Antibody Fv variants against a bacteriophage-related protein

The target is a small bacteriophage-related protein. Its site combines the N-terminus, a helical surface bearing leucines and arginines, and a short strand that runs into a loop. All structures and outcomes described here are computed predictions, and none has been measured.

Target sequence: MIEISEIREQLRIEPEETSDALLQRYLRAALRHIERRTNRKLYPAGETLPADAPDNALQLDDDLVLAALLLIGHFDENRSDSTAAAIRSIPMGATALTEPYRWFYDS

Starting Fv: VH: EVQLVQSGAEVKKPGSSVKVSCKASGGSVRDFALSWVRQAPGQGLEWMGVINPIFDTTNYAQKFQGRVTITADESTSTAYMELSSLRSEDTAVYYCARGSGIFTSLSALDYWGQGTLVTVSS VL: NFMLTQPHSVSESPGKTVTISCTRSSGSIGSNNVQWYQQRPGSAPTTVIYDNSKRPSGVPDRFSGSIDSSSNSASLTISGLKTEDEADYYCQSYDSSNRVKVFGGGTKLTVL

The predicted pose of the binder on its target:
Amino acid sequence: MIEISEIREQLRIEPEETSDALLQRYLRAALRHIERRTNRKLYPAGETLPADAPDNALQLDDDLVLAALLLIGHFDENRSDSTAAAIRSIPMGATALTEPYRWFYDS
Amino acid sequence: EVQLVQSGAEVKKPGSSVKVSCKASGGSVRDFALSWVRQAPGQGLEWMGVINPIFDTTNYAQKFQGRVTITADESTSTAYMELSSLRSEDTAVYYCARGSGIFTSLSALDYWGQGTLVTVSS
Amino acid sequence: NFMLTQPHSVSESPGKTVTISCTRSSGSIGSNNVQWYQQRPGSAPTTVIYDNSKRPSGVPDRFSGSIDSSSNSASLTISGLKTEDEADYYCQSYDSSNRVKVFGGGTKLTVL
């Protein structure tokens, strides 16, 4: 599971460097990127799925958590860039981690 | 720093509904999960439900399922909790509270609104 | 669903140590992290312990949290008690099966 305190710990980001609000925005952007790339609806791991979850539901497993962390670190290092520029330079590791989960059917 | 400011106290009759607002400043309601917790006079804390904009989900404690609706308006950075079919035992202070991450599961509620007293009496 | 049971009240003298228990009724206390909140009269709660034993910035190190799997409980320990510690204390865990947060019943700490 990804929490702001864990992101700071994992990426060694101090509050003076990047605010909680900005890290939260990076996390949201990372998760939306993964959803778009995989055509999946993401849900938290470590709990049950809602009964009304769609067929393309995907719980945020450890390798997807790693993909999100790589994306957050990338966004933080490139925060002077526009969002479009940052997306175009996304690390190959994050892309590789999401490929096995791609959903090819309508949800 | 995120601040949560709630609407003022309300007095309601049994059978009516109440809608309490929670406005976020220093951040947007679209950026974090927001829980609602109530506390009856002299009693403990009771978790009611959560809205999570990252997963575009809501979830409610079973006790409130069917009576509570939690929504958010991103344009005003304001969340709402509506409780219907009010009874006298719904008299309580209602708090909104932010989770420290996007998941409501294991994170602390790190920022709390000031509370809104809702009194249900005839 | 499970319940978290706390003592209704505890009291102790300034400078002493108090421990507040939080016992989970079914399933393991270790299945989900435990948080502790302090609530002074007339105020919203504030976090004093998260993730079983971690302190938020600004919370003094005389506050500590722990988990005991043998008693299926969490504990909040406050050493060097000060009169300002007089408050209600709540533990909180998560029910992953029903996706809800669960609060303990609360403990009134009196510092005499």

Numbering is sequential along each chain and follows no antibody scheme. Binder residues carry VH or VL, and residues without a prefix belong to the target. At the start, CDR-H1 meets R28, CDR-H2 reaches R28, R32 and K41 to P44, CDR-H3 lies against M1, I2, L27 and L60, and CDR-L3 holds E47 and T48. Each variant is built on the running best and compared with it.

The first variant combines VH T58I, VL N32D and VL S96G. Of the old residues, only VL S96 has steady contacts, resting against E47 and sharing a backbone hydrogen bond with T48. Computed binding goes up, and all three mutations are carried forward. VL G96 keeps the T48 bond without the E47 contact, and the other two positions stay off the target. Glycine may let CDR-L3 make that bond more comfortably, but the contacts do not explain the gain.

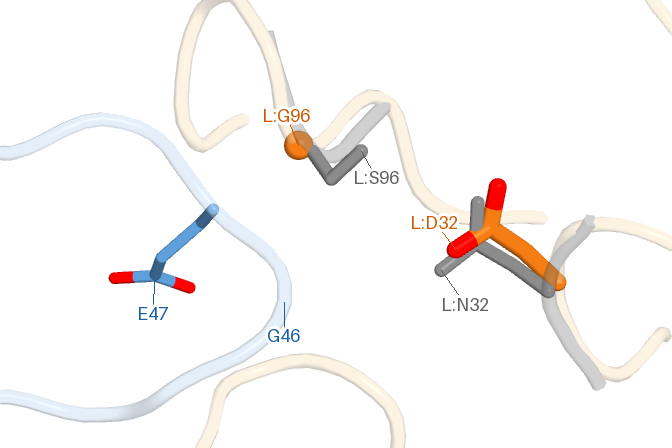
VL S96G and VL N32D are shown with G46 and E47, with old side chains gray, new ones orange and target residues blue. These views use one predicted model apiece and draw its polar contacts as dashes; only those that persist from model to model count as bonds in the text.

VH D56A and VH I102Y come next. The aspartate forms salt bridges with R32 and K41, and the isoleucine touches I4, Q24 and L27. Computed binding goes down sharply, and the Fv cannot be placed reliably. Lost charge pairing or crowding by the tyrosine ring could each be responsible.

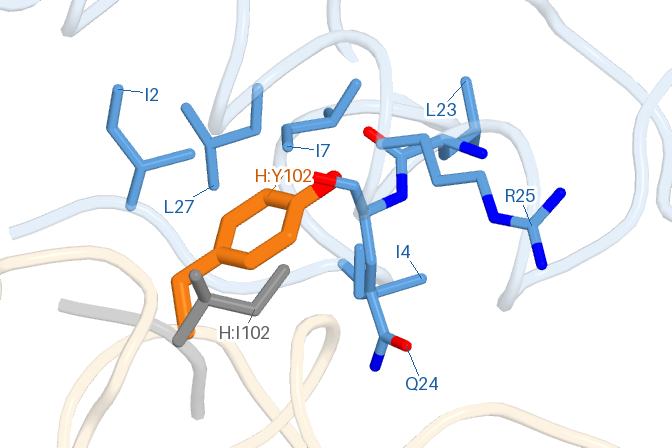
VH I102Y is overlaid on the earlier pose among I2, I4, I7, Q24 and L27.

VL K101Y changes a CDR-L3 lysine that has no lasting contact with the target. Computed binding goes up, making this the running best. The tyrosine also stays off the target, but VH F55 gains contact with L60 and VH F103 with V65, while CDR-H2 loses a hydrogen bond to K41 and the salt bridge to R32. The benefit is probably indirect, perhaps through the seating of neighboring loops.

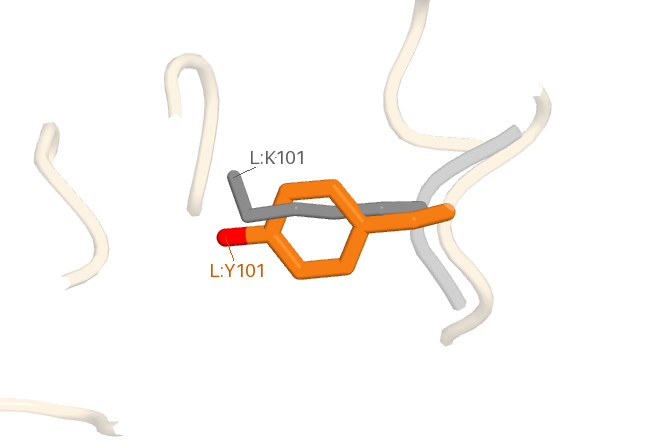
VL K101Y is shown with no target residue near enough to draw.

In the pair VH G26M and VH T104W, the glycine only grazes A21, while the threonine shares a backbone hydrogen bond with G46. Here computed binding goes down. The tryptophan lies against M1 and I2, the methionine finds no steady partner, and VH D56 stops packing against K41. The large ring may sit awkwardly, though its effect is not isolated.

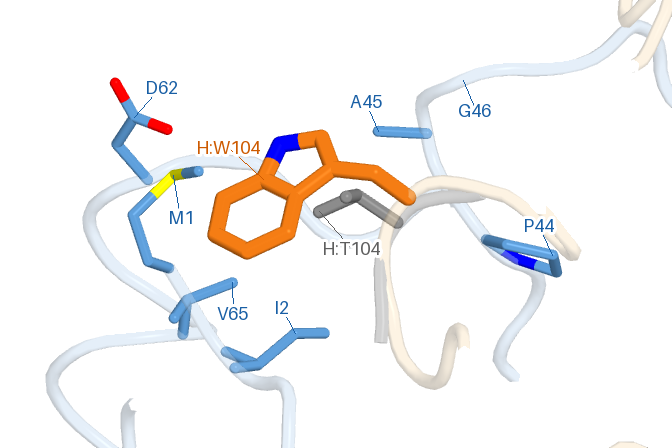
VH T104W appears with M1, I2, P44, A45 and G46.

VH T104L alone replaces the same threonine, whose backbone bonds to G46. Computed binding goes down a long way, with no dependable model of the complex. Since the variant with the larger tryptophan fares less badly, size alone is an unlikely cause. Threonine's hydroxyl or its branching next to the backbone may support the loop's shape.

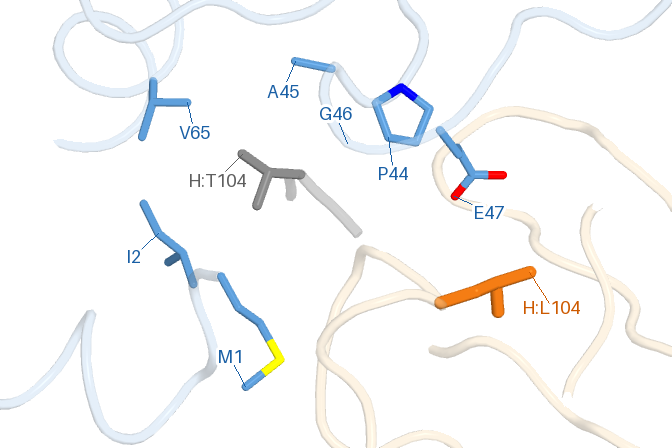
VH T104L is overlaid on the earlier pose near M1, I2, A45 and G46.

Another variant joins VH S105A, VH S107Y and VL G96S. The two VH serines touch G46 and M1 respectively, and the VL glycine bonds to the T48 backbone. Together they make computed binding go down. VH Y107 hydrogen-bonds to E47 and VL S96 rests against it, but VH A105 has no steady contact and VH T104 loses its bond to G46. The added contacts apparently do not repay what is disturbed.

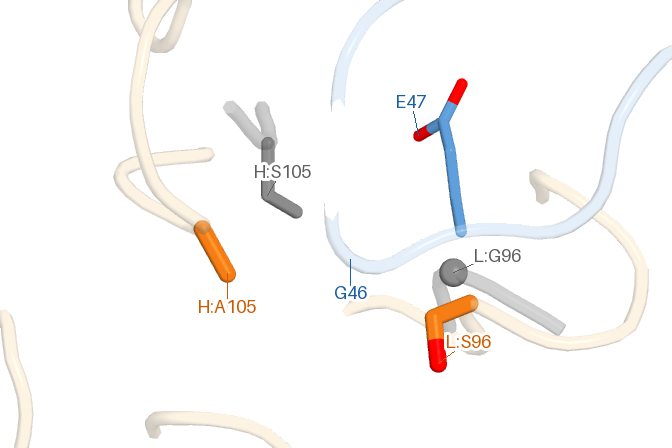
VL G96S and VH S105A are shown beside G46 and E47.

VH R98K exchanges one positive residue for another at a position that just brushes Q24. Computed binding is essentially unchanged, so the arginine stays. The lysine is equally peripheral. CDR-H3 loses contacts with G46 while VH F103 gains one with L60, shifts that may offset each other.

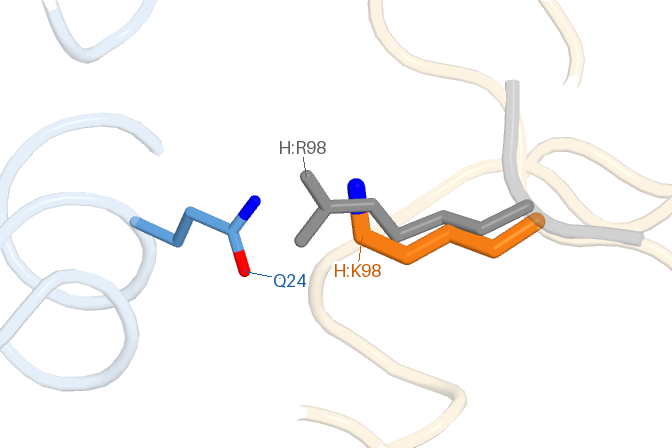
VH R98K is shown with Q24.

VH I102V and VH S105T shorten a side chain that touches L27 and add a methyl group to one that touches G46. Computed binding goes up strongly, and both mutations enter the running best. VH V102 keeps L27 and adds a backbone hydrogen bond with I2, while VH T105 rests on P44. Between them, VH F103 gains a backbone bond with A45 and contact with L60, and VH T104 trades its G46 bond for contact with A45. The smaller valine may let the loop settle close enough for backbone pairing, with threonine's methyl suiting the nonpolar proline ring, but the credit belongs to the pair.

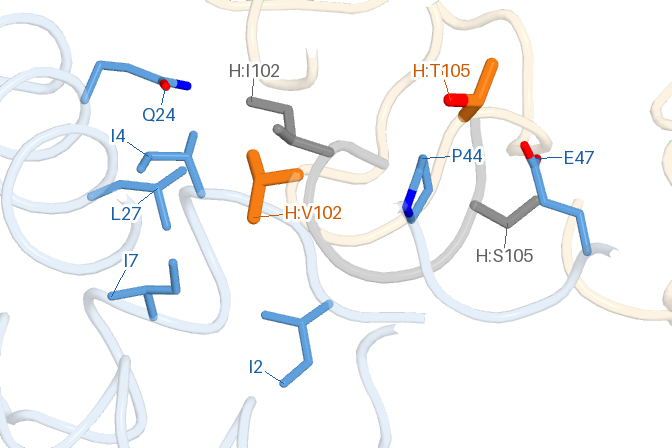
VH I102V and VH S105T appear with I2, I4, L27, P44 and E47.

VH V102Q is then paired with VL Y50F. The valine holds I2 and L27, while the framework tyrosine scarcely reaches E3. Computed binding goes down steeply. Glutamine keeps the valine's contacts, touches E3 and hydrogen-bonds to Q24, yet VH F103 loses its A45 bond and its contact with L69. A longer polar side chain may unseat the adjacent phenylalanine, although the VL mutation could contribute.

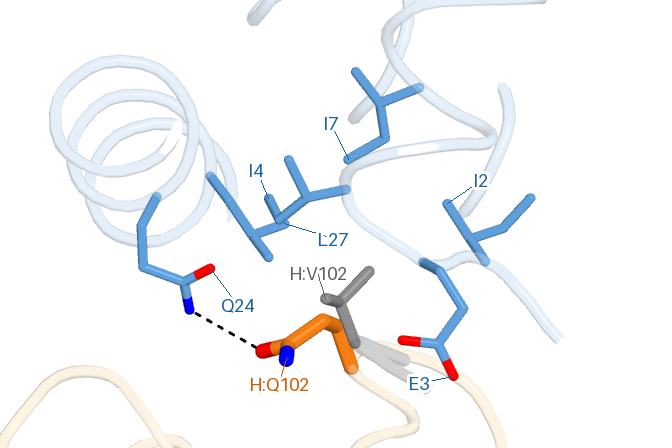
VH V102Q is shown among I2, E3, Q24 and L27.

VH D31W, VH N52R and VH S100R enlarge residues that respectively touch Q24, graze P44 and lie against E3. Computed binding goes down by a wide margin. The tryptophan covers Q24, L27 and R28, VH R52 forms a salt bridge with E47, and VH R100 hardly meets E3. The Fv shifts, losing its backbone hydrogen bonds to R28 and R32 and the contact of VH F55 with L31. The added bulk seems to buy local contacts at the expense of overall fit.

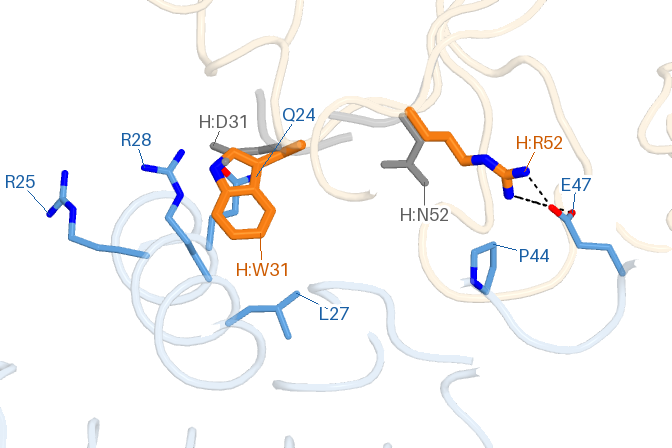
VH D31W and VH N52R appear with Q24, L27, R28, P44 and E47.

The next variant carries VH R30L, VL G96S and VL R99S. VH R30 lies against R28 despite their like charges and bonds to it through its backbone, VL G96 bonds to T48, and VL R99 spans E47, T48 and P50. Computed binding goes down heavily. VH L30 and VL S96 make only glancing contact, VL S99 has just a hydrogen bond to the T48 backbone, and CDR-H3 swaps contacts at P44 and A45 for bonds to E47. Any relief of charge repulsion is probably outweighed by the lost packing.

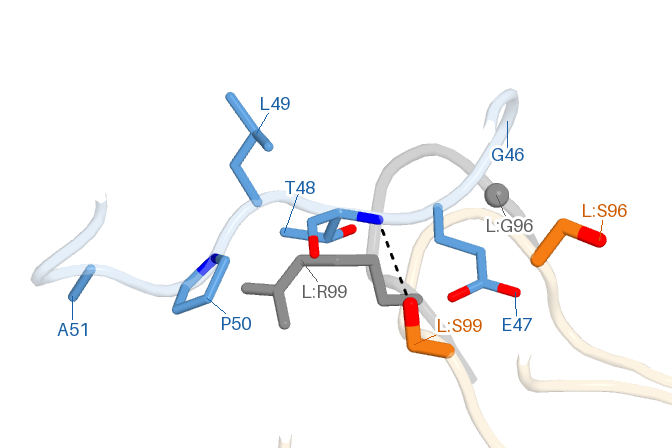
VL R99S and VL G96S are shown along the target loop from G46 to A51.

VH F55I and VH S100H alter a ring that contacts L31, L42, Y43, P44 and L60, and a serine that touches E3. With these, computed binding goes down greatly, and no trustworthy pose emerges. Isoleucine is hydrophobic but may not fill the space of a flat aromatic ring. The histidine cannot be excluded as a cause.

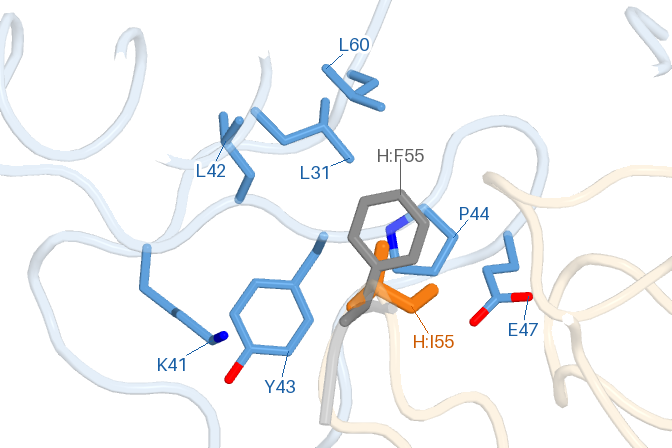
VH F55I is overlaid on the earlier pose among L31, L42, Y43, P44 and L60.

VH G101Y, VH V102L and VH T104L all fall in CDR-H3, where the glycine skims I2, the valine holds I2 and L27, and the threonine touches M1 and A45. Computed binding goes down sharply, leaving the Fv's placement uncertain. VH T104L is damaging alone in an earlier background and may suffice here, so little can be inferred about the other two.

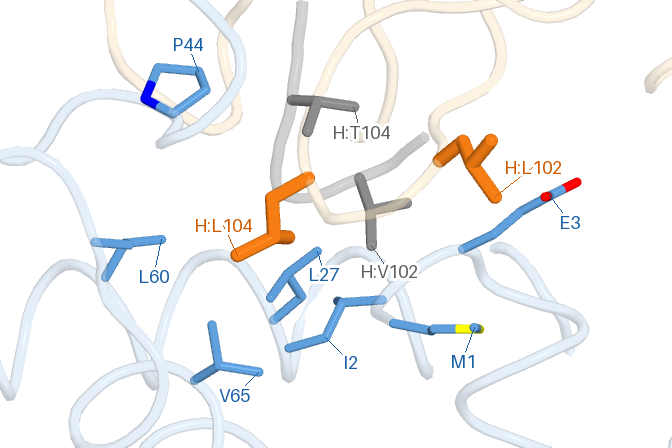
VH T104L and VH V102L appear with M1, I2, L27, P44 and V65.

VH V102I, VH T105S and VL G96S restore three starting residues. The valine contacts I2 and L27, the threonine P44, and the glycine T48. Computed binding goes far down. VH I102 touches E3, I4 and L27 but lacks the I2 backbone bond, VH S105 moves to M1, and VH F103 loses L69. VL S96 retains the T48 bonds. This supports the idea that valine and threonine together seat CDR-H3, though the VL reversion may share the cost.

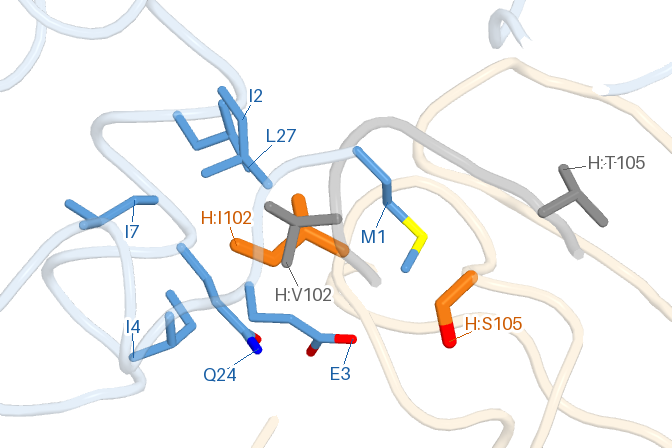
VH V102I and VH T105S are shown with M1, I2, E3, I4 and L27.

VH I54F and VH L106K replace an isoleucine whose backbone bonds to R32 and a leucine in faint contact with G46 and E47. Computed binding goes down substantially. The new ring lies on L27 and L31 and the lysine on M1, while VH F55 loses L31 and CDR-H3 loses its A45 contacts. Another phenylalanine may compete for surface that VH F55 and VH F103 already cover, but the lysine's share is unknown.

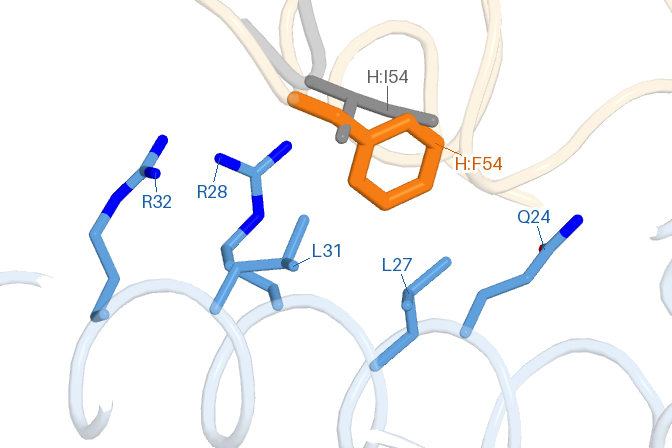
VH I54F is shown beside L27, R28, L31 and R32.

VH V102M changes only the valine that bonds to I2 and touches L27. Computed binding goes down. Methionine keeps both contacts and also reaches I4 and I7, while VL D51 and VL K54 come near E6 and VL R99 stops packing on T48. These contacts give no clear reason, though a flexible side chain may brace the loop less well than compact valine.

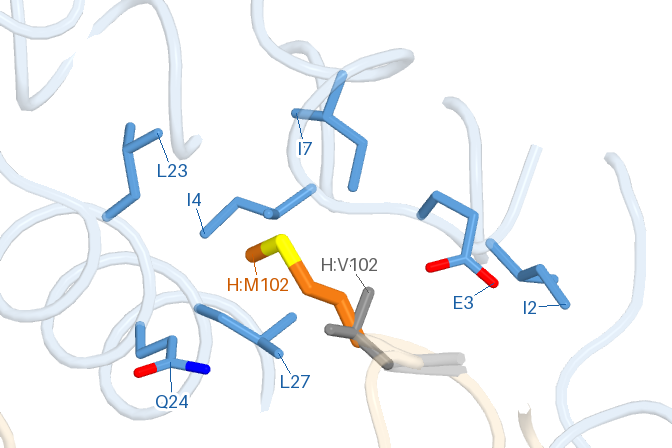
VH V102M appears among I2, I4, I7 and L27.

The best design overall is the variant that introduces VH I102V and VH S105T, which also carries VH T58I, VL N32D, VL S96G and VL K101Y. Its computed binding is far above that of the starting Fv, and its interface is predicted with confidence.

Final Fv: VH: EVQLVQSGAEVKKPGSSVKVSCKASGGSVRDFALSWVRQAPGQGLEWMGVINPIFDTINYAQKFQGRVTITADESTSTAYMELSSLRSEDTAVYYCARGSGVFTTLSALDYWGQGTLVTVSS VL: NFMLTQPHSVSESPGKTVTISCTRSSGSIGSDNVQWYQQRPGSAPTTVIYDNSKRPSGVPDRFSGSIDSSSNSASLTISGLKTEDEADYYCQSYDGSNRVYVFGGGTKLTVL

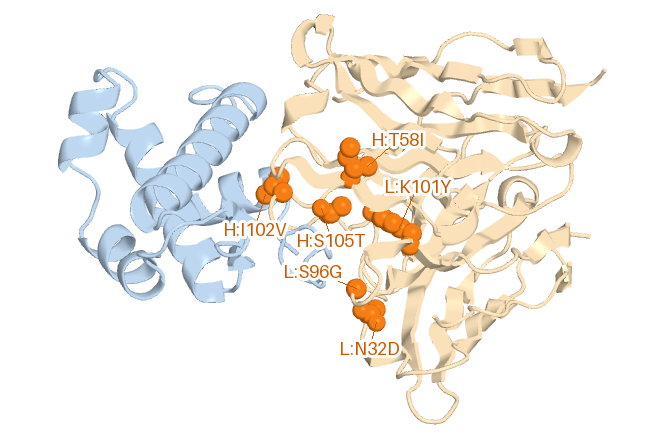
The final complex shows the target in pale blue and the binder in pale orange, with side chains that differ from the start as orange spheres.

The predictions favor two aromatic anchors on this target. VH F55 covers L31, L42 to P44 and L60, while VH F103, never mutated here, sits among I2, L27, L31, L60, V65, A68 and L69. Around the latter they favor compact, beta-branched residues, namely VH V102, VH T104 and VH T105, with the loop's backbone bonded to I2 and A45. Small residues at VH 100 and VH 101 are the safer choice, although larger ones are tried only alongside other mutations.

At the rim, the favored arrangement keeps backbone bonds from VH R30 to R28 and from VH I54 to R32, an acidic VH D56 at K41, glycine at VL 96 beside T48, and the long VL R99 across E47, T48 and P50. Tyrosine at VL 101 helps predicted binding without steady target contact. The predictions disfavor longer side chains at VH 102, leucine at VH 104, and combinations that add bulk around the anchors or gain new contacts while unseating them.